# Mutating a nanobody against a DUF7770 domain-containing protein

The target is a DUF7770 domain-containing protein from Aspergillaceae.

Target sequence: MPRPINDSDRSLVVQQVRVVVHTMGYFFDGDTRSGNHASIFLVTGSEQSIRLNIIKDGPTDTMGTLQIQVCEYVNSTSALRKWDFPAPPSRTVGQFLDLLVSKGRHRYQLARSGVGCRFWVSTMIEDYESARYLVSTVTMNAVSLKNALQYNYTRDQGPEYEPMVPGTFV

Starting nanobody, numbered sequentially rather than by an antibody scheme: QVQLQESGGGLVQAGGSLRLSCAASGSISSNALMTWYRQAPGKQREWVATMMSADQTDYASSVEGRFTLSRDNAKNTVYLQMNSLKPEDTAVYYCNLRRRGRDYWGQGTQVTVSS

Modelled complex:
């Protein structure tokens, strides 16, 4: 069962940063495409990760809540797609969280109906890449991830273009 | 109008490899989607792999790790490298281009994997 982060968790070394697009199920009867939600996992071991997730507390809230949870898994059952970035040696969970806070990324207003989490994730990956918290390549970098997040993913179907809708950092 | 021509199909033993090509008659924009589908006799057409913008790729779970997409922009060609082939990969493979809401299809190329 996921639990809140504590001070000792901040010392864990991040081995890789995993971006996941999750299924949210179907919004309307007859839909052939599932809703998508994106989040970030800081992988700290073979069966342990820290999930960084922007959620709404209620259906009418537009201000996102940053949820930080310790997970005893690295593979989510709701996952549709994932992208992995190795972390440089010796970067800790605390350092990743400190950068997030220093950039004001914990204060994020979602766009309509809870969309905008893909924009938050892409922004976080851009920040981490710029600070050299990620090892990126020509084919796997912040730009390529942002492009991949412009698509809806549905289990066992090809991607369809669904451009992200930006939220607002406040 | 874009025309697509698949090639590279054939008969191969299980565990073998083939490389399929999908050549387009015109320039392919970076925003176009190039997709491989396959259809076995008596089955519905299924998605195999898609080349997205900026050479991003996406694969069906049944082929991930075995199949690899690549592109040669000078030749307006997308390739599907198929390794570790299995008899269940036997199908007619179709190339599709989706651009501006329109779909263009090739004629298909037969892949047969014998045990």
């Amino acid at each position: 069962m996921p639990r809140p982060i504590n001070d000792s968790d901040r010392s864990l070394v991040v081995q890789q940063v995993r971006v996941v697009v999750h299924t949210m199920g179907y919004f309307f009867d007859g839909d052939t495409r599932s809703g998508n939600h994106a989040s970030i996992f800081l992988v700290t071991g073979s069966e342990q990760s820290i999930r960084l997730n922007i959620i709404k507390d209620g259906p009418t809230d537009t201000m996102g809540t940053l949820q930080i949870q310790v997970c005893e898994y690295v593979n989510s059952t709701s996952a549709l797609r994932k992208w992995d970035f190795p972390a440089p040696p010796s970067r800790t969970v605390g350092q990743f969280l400190d950068l997030l806070v220093s950039k004001g990324r914990h204060r994020y207003q979602l766009a309509r109906s809870g969309v905008g989490c893909r924009f938050w994730v892409s922004t976080m990956i851009e920040d981490y890449e710029s600070a050299r918290y990620l090892v990126s390549t020509v084919t796997m970098n912040a730009v390529s991830l942002k492009n991949a997040l412009q698509y809806n993913y549905t289990r066992d179907q090809g991607p369809e273009y669904e451009p992200m809708v930006p939220g607002t950092f406040v | 109008q874009v025309q697509l021509q698949e090639s590279g199909g054939g008969l191969v033993q299980a565990g073998g490899s083939l490389r399929l090509s999908c050549a387009a008659s015109g320039s392919i924009s970076s925003n176009a989607l190039m997709t491989w589908y396959r259809q076995a006799p008596g089955k519905q057409r299924e998605w195999v792999a898609t080349m997205m913008s900026a050479d991003q790729t996406d694969y069906a779970s049944s082929v991930e790790g075995r199949f690899t997409l690549s592109r040669d922009n000078a030749k307006n060609t997308v390739y599907l490298q198929m390794n570790s082939l299995k008899p269940e990969d036997t199908a007619v493979y179709y190339c599709n281009l989706r651009r501006r809401g329109r779909d263009y299809w090739g004629q298909g190329t037969q892949v047969t994997v014998s045990s």

All structures and binding effects described here are computed, not measured.

## Q56->R

The first mutation puts arginine in place of the binder's Q56, a CDR2 residue resting against target S144. Predicted affinity falls. The mutant cannot be placed reliably on the target, so there are no new contacts to inspect. A long, positively charged side chain may simply suit this spot poorly. The starting nanobody remains the baseline.

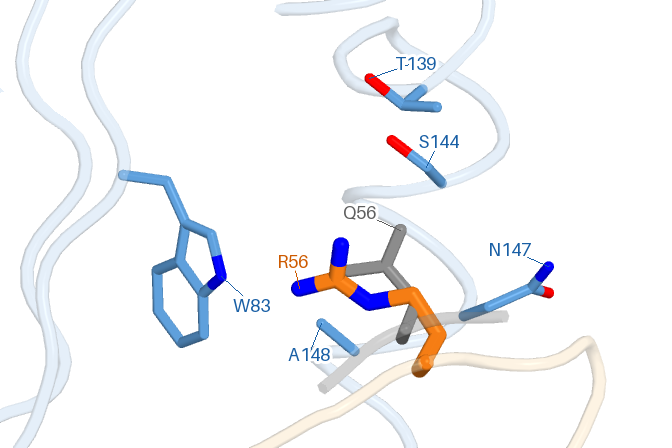
Q56->R near target W83, T139, S144, N147 and A148, with the old side chain in gray, the new one in orange and target residues in blue. Throughout, dashed lines are the polar contacts of just the one model drawn; the text follows the consensus of the predictions, so the two can differ.

## A32->S/A54->V/R99->I

This mutant changes a residue in each CDR. The binder's A32 and R99 have no consistent contact with the target, and A54 only grazes target N147. The combination is predicted to be harmless but brings no gain, so it is not kept. S32 and I99 still find no lasting partner and V54 still just brushes N147, which suggests that all three lie outside the core of the interface.

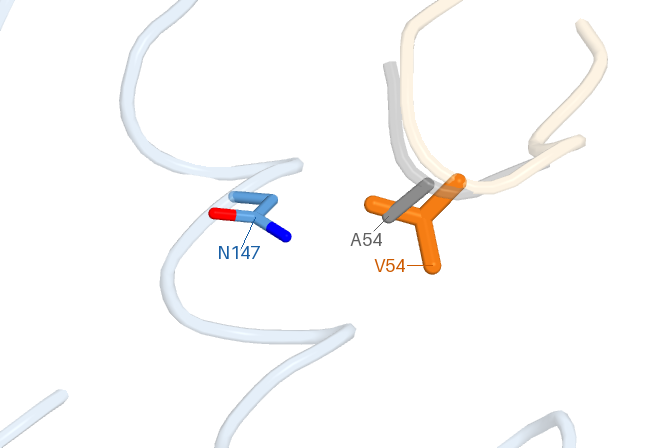
A54->V beside target N147.

## T50->S/Q56->M/D58->Y

Three CDR2 residues change together. In the baseline, T50 lies against target P159 and Q56 against target S144, while D58 contacts target R81, Y153 and P159 and forms a salt bridge with R81. Predicted affinity rises, and this mutant becomes the baseline.

S50 keeps the contact with P159. M56 spreads across target W83, M140, S144 and A148, a largely nonpolar patch that should suit a flexible, hydrophobic side chain. Y58 retains the aspartate's neighbors but trades the salt bridge for a hydrogen bond to target W83. Elsewhere on the binder, L33 reaches target P159, M52 reaches target A148, and S53 hydrogen bonds to the backbone of target T139. Better nonpolar packing is a plausible reason for the gain, though this mutant alone cannot divide the credit among its mutations.

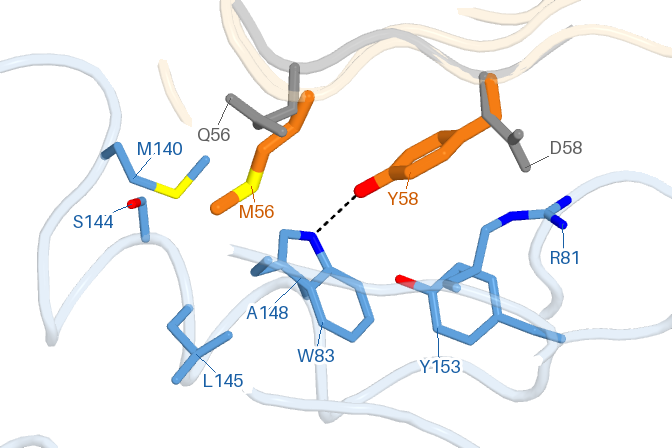
Q56->M and D58->Y among target R81, W83, M140, S144, A148 and Y153, with the old binder laid onto the new pose.

## M52->V

The binder's M52, in CDR2, touches target A148, Y151 and P159. Replacing it with valine is predicted to be very harmful, and the baseline keeps methionine. No trustworthy pose emerges. Both residues are hydrophobic, so the likely problem is shape: valine is shorter, branches close to the backbone and probably cannot span the same surface.

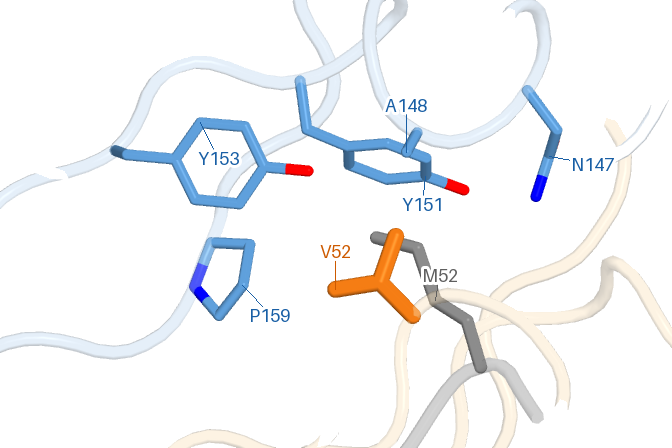
M52->V with target N147, A148, Y151, Y153 and P159.

## D55->V

Valine here replaces D55 in CDR2, which hydrogen bonds to target T139 and sits against both T139 and M140. Predicted affinity falls, so D55 stays. V55 still touches T139 but loses the hydrogen bond and the M140 contact, and the binder's S53 also loses its bond to the T139 backbone. The aspartate seems to support a small polar network that a nonpolar side chain cannot maintain.

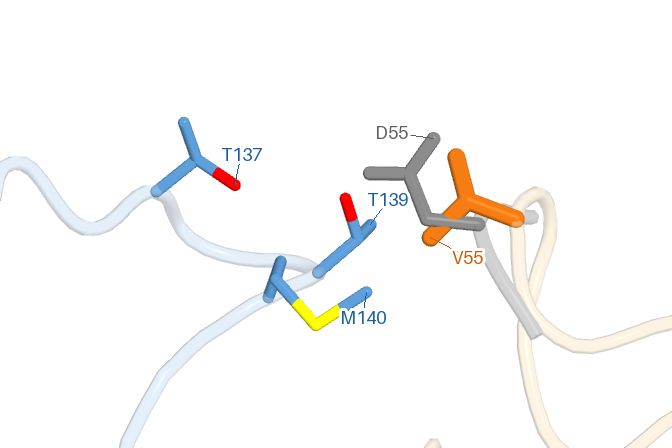
D55->V with target T137, T139 and M140.

## R98->K

In CDR3, R98 makes only glancing contact with target Y161. Swapping it for lysine is predicted to be helpful, and K98 joins the baseline. The lysine forms a salt bridge with target E160, while the binder's M52 loses its contact with target P159. Since the charge is unchanged, geometry probably explains the gain: lysine's compact amino group may reach the carboxylate where arginine's broad guanidinium does not.

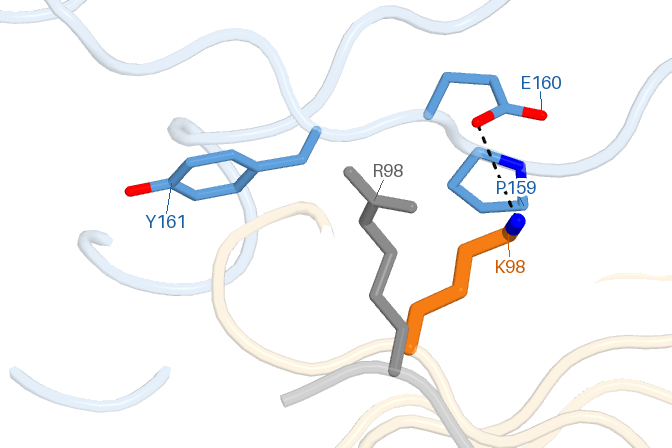
R98->K with target P159, E160 and Y161.

## R100->N

R100, also in CDR3, has no stable partner on the target. With asparagine there, predicted affinity holds about level and the baseline is unchanged. N100 finds no partner either. The positive charge at this position appears to contribute little, presumably because it pairs with nothing across the interface.

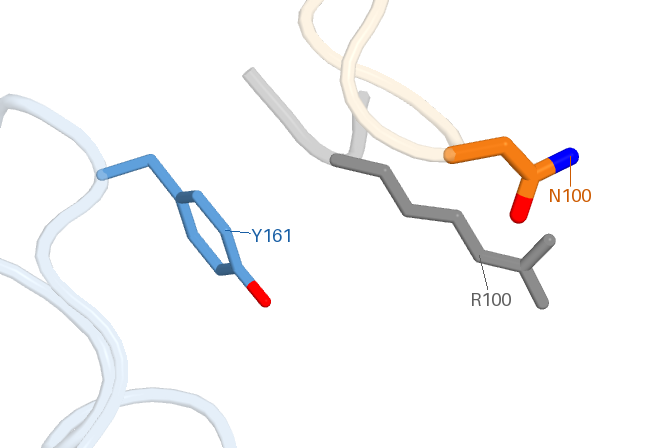
R100->N shown with target Y161.

## G101->L

This mutation adds a leucine side chain at CDR3 residue G101, which just brushes target Y161. It is predicted to be harmless, with no advantage, and is not carried forward. L101 settles against Y161, and the binder's M52 regains target P159. The added contacts do not explain the flat result, and they show that more contact need not mean higher predicted affinity.

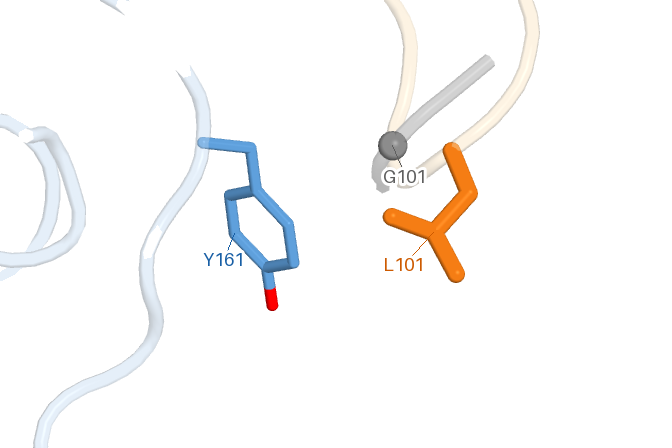
G101->L beside target Y161.

## S50->T

The binder's S50, which rests on target P159, reverts to the original threonine. The reversion is predicted to be harmful, so serine stays.

T50 still touches P159, and the binder's M52 picks up target Y153 and P159. However, binder L33 loses P159, the backbone of binder N31 loses its hydrogen bond to target N147, and binder S53 loses its bond to the target's T139 backbone. Threonine's extra methyl group may nudge the surrounding loops out of their best fit. This mutant isolates one part of the earlier triple mutation and supports a real contribution from serine in the current baseline.

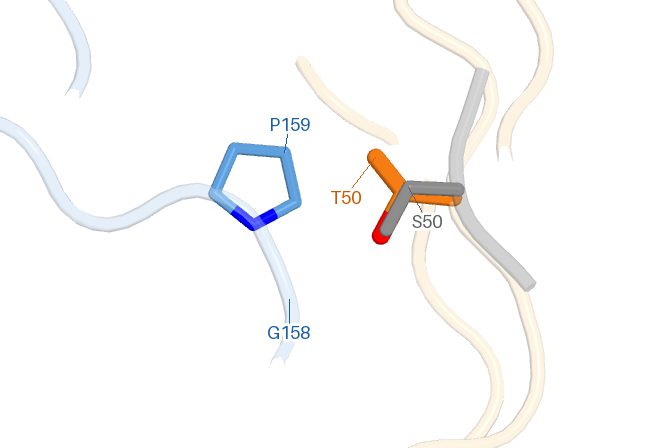
S50->T with target G158 and P159.

## S50->T/Y58->D/R100->G

Two CDR2 reversions come with a glycine in CDR3. In the baseline, S50 touches target P159, Y58 lies against target R81 and Y153 and hydrogen bonds to W83, and R100 has no lasting contact. Predicted affinity falls, and none of the mutations is kept.

The binder shifts on the target. D58 recovers the salt bridge with R81 and touches Y153 and P159, T50 stays on P159, and G100 remains unengaged. Binder W47 and M52 gain contact with P159, but L33 loses it, M52 leaves target A148, and the N31 backbone bond to target N147 disappears. Because S50->T is already predicted to be harmful alone, the effect of Y58->D remains unclear. The restored salt bridge is evidently not enough to rescue the combination.

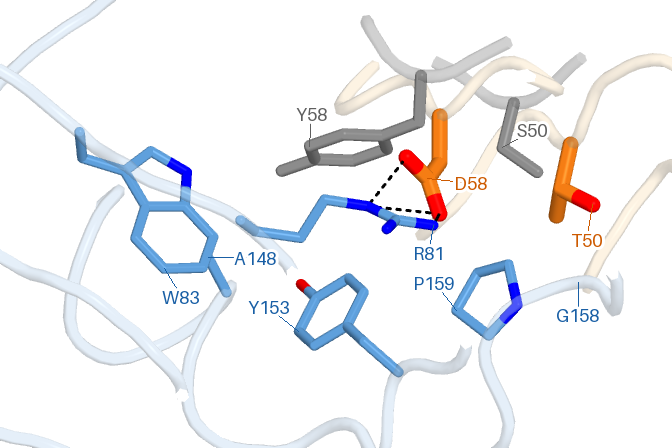
Y58->D and S50->T with target R81, W83, A148, Y153, G158 and P159.

## A54->M

Methionine replaces A54, a CDR2 residue that now skims target T139. Predicted affinity is essentially unchanged, and the baseline keeps alanine. M54 makes no sustained contact, although the binder's N31 comes to rest against target N147. Together with the earlier valine, this suggests that side chains at position 54 point mostly away from the target.

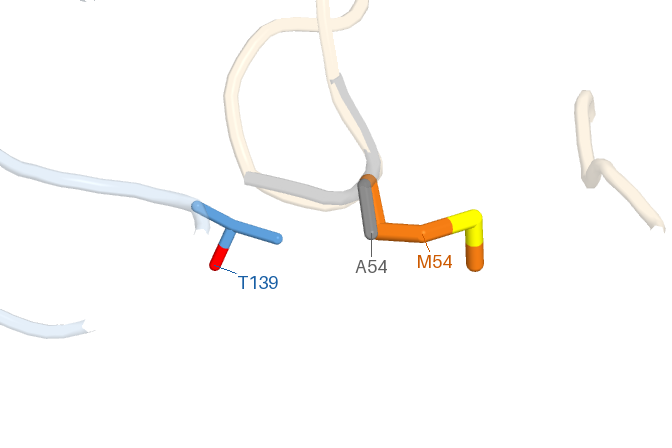
A54->M shown with target T139.

## G101->N

The binder's G101, in light contact with target Y161, becomes asparagine. This is predicted to be harmless but no better, so glycine stays. N101 also only grazes Y161, while binder M52 regains target P159 and binder S53 loses its packing against target T139. Polar and nonpolar replacements fare alike here, as would be expected at a tolerant rim position.

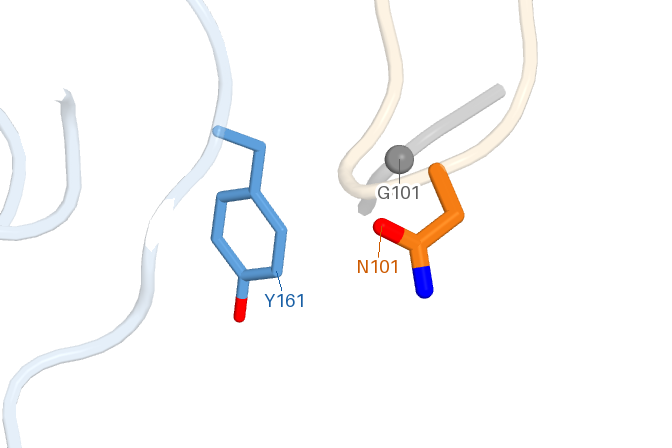
G101->N beside target Y161.

## D55->G

Glycine removes the side chain of the binder's D55, which hydrogen bonds to target T139 and contacts T139 and M140. The mutation is predicted to be harmful and is dropped. G55 scarcely reaches T139, binder S53 loses both its bond and its packing there, and the backbone of binder N31 loses its bond to target N147. Binder W47 gains contact with target P159.

Valine and glycine differ greatly in bulk and flexibility, yet both lose the hydrogen bonds to T139. That shared loss is the simplest explanation for both results.

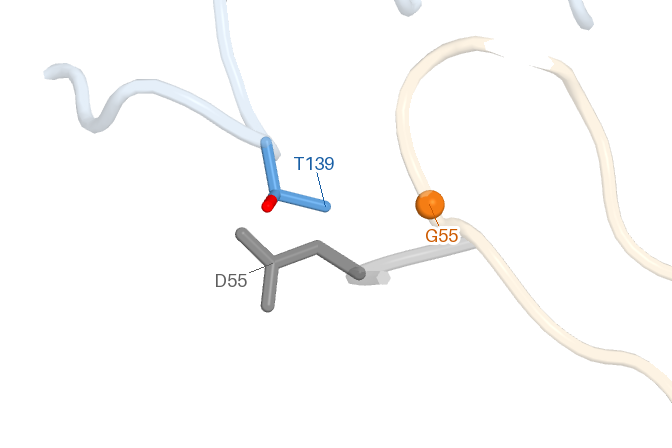
D55->G near target T139, with the old binder laid onto the new pose.

## L33->G

In CDR1, L33 nestles against the rings of target Y151 and P159. Predicted affinity falls sharply when it becomes glycine, and the baseline stands. The mutant has no dependable pose to examine. Removing the leucine probably leaves a gap in the hydrophobic contact, and glycine may also loosen the loop.

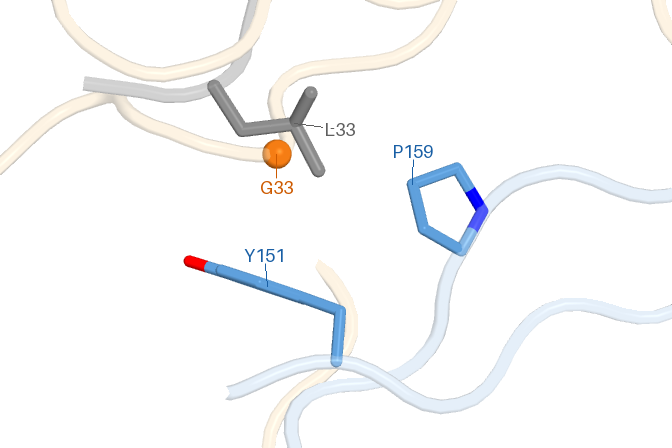
L33->G with target Y151 and P159.

## S50->W

Tryptophan takes the place of the binder's S50, next to target P159. This is predicted to be severely harmful, so serine is retained. No convincing bound arrangement is found, but crowding is the likely cause. Serine, threonine and tryptophan fare progressively worse as they grow, which suggests little spare room beside the proline.

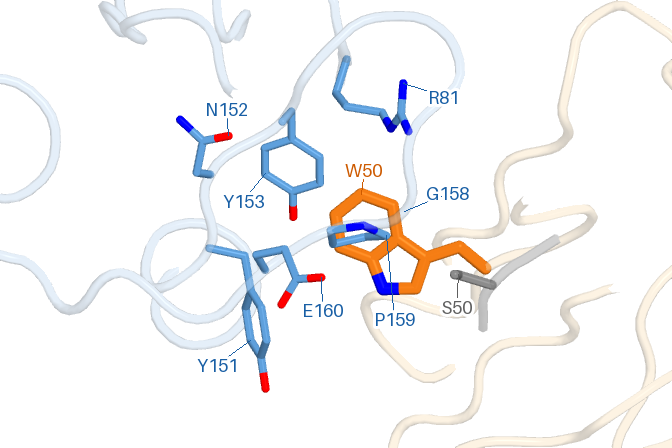
S50->W among target R81, Y151, Y153, G158, P159 and E160, with the mutant laid onto the baseline's pose.

## L33->E

The binder's L33, in contact with target Y151 and P159, now becomes glutamate. Predicted affinity falls steeply and leucine stays. The mutant's placement is too uncertain to give contacts, but burying a carboxylate against these rings would probably be costly. Read alongside the glycine mutant, this suggests that position 33 needs both bulk and nonpolar character.

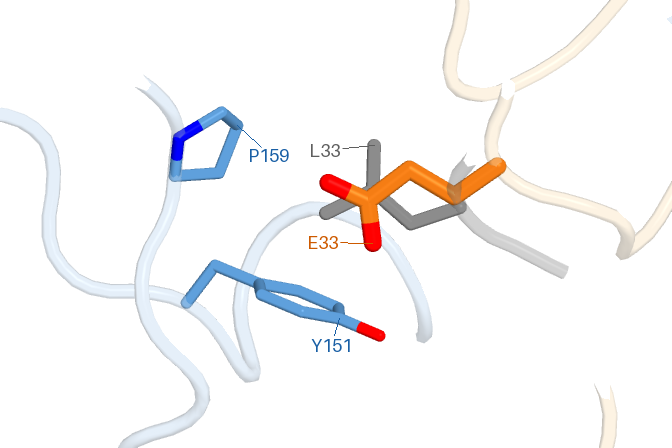
L33->E with target Y151 and P159.

## M56->V

Valine replaces the binder's M56, which covers target W83, M140, S144 and A148. The mutation is predicted to be very harmful and is not kept. V56 makes only faint contact with W83 and M140 and none with S144 or A148, while binder N31 gains packing against target N147.

As at position 52, hydrophobicity without reach appears insufficient. Glutamine and arginine have length but are polar, so methionine's apparent advantage is being both long and nonpolar.

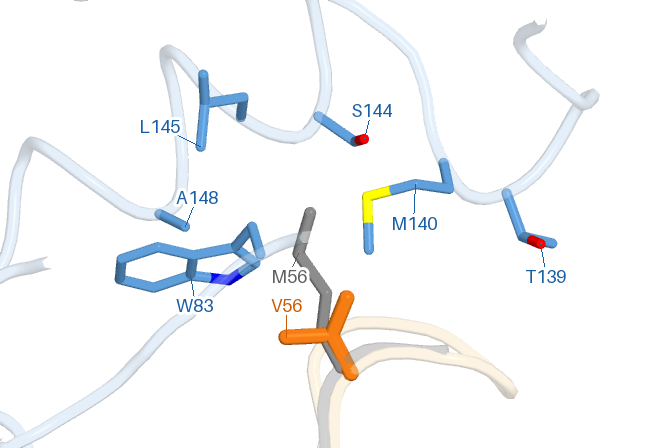
M56->V with target W83, T139, M140, S144, L145 and A148.

## S53->T

S53, in CDR2, sits against target T139 and hydrogen bonds to its backbone. With threonine in its place, predicted affinity rises, and the mutant becomes the baseline. T53 keeps the same bond and the same packing partner, so the contacts do not explain the gain. The added methyl may fill space better or help hold the hydroxyl in its bonding orientation.

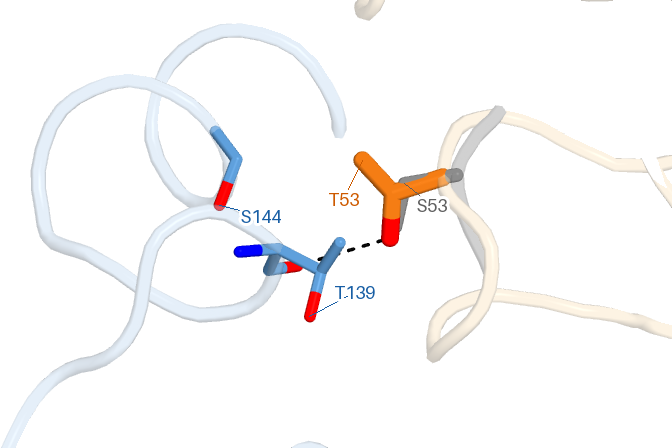
S53->T with target T139 and S144.

## The final design: T50->S/S53->T/Q56->M/D58->Y/R98->K

The best design carries these five mutations, and its predicted affinity is far above that of the starting nanobody.

Final sequence: QVQLQESGGGLVQAGGSLRLSCAASGSISSNALMTWYRQAPGKQREWVASMMTADMTYYASSVEGRFTLSRDNAKNTVYLQMNSLKPEDTAVYYCNLKRRGRDYWGQGTQVTVSS

Its interface is modelled with confidence. CDR2 supplies much of it, supported by N31 and L33 in CDR1 and by K98 in CDR3, which touches target Y151 as well as pairing with E160. The framework also takes part: W47 lies along target D156, Q157 and G158, and S61 hydrogen bonds to target D156, though neither framework position is tested by mutation.

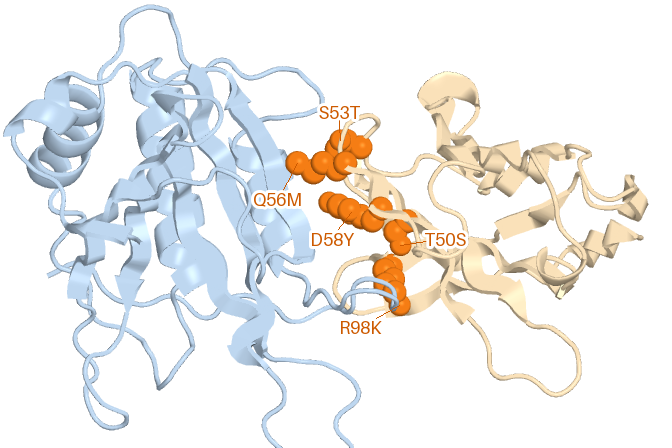
The whole final complex, with the target in pale blue, the binder in pale orange and side chains that differ from the start as orange spheres.

## What this target wants from a binder

The predictions favor nonpolar side chains with enough reach at binder positions 33, 52 and 56. That means leucine at 33 against target Y151 and P159, methionine at 52 against target A148 and Y151, and methionine at 56 against target W83, M140 and S144. Position 50, beside target P159, does best with a small serine.

Around that core, they favor well-placed polar groups on the binder: T53 and D55 hydrogen bonding to target T139, and K98 forming a salt bridge with target E160. Binder Y58 fits against target R81 and Y153 and bonds to W83, although its own contribution is never isolated.

On the binder, the predictions argue against valine at 52 or 56, arginine at 56, glycine or glutamate at 33, enlarging S50, and removing the hydrogen-bonding side chain at 55. The mutations tried at 32, 54, 99, 100 and 101 leave predicted affinity about where it was, so those positions look tolerant but show no benefit.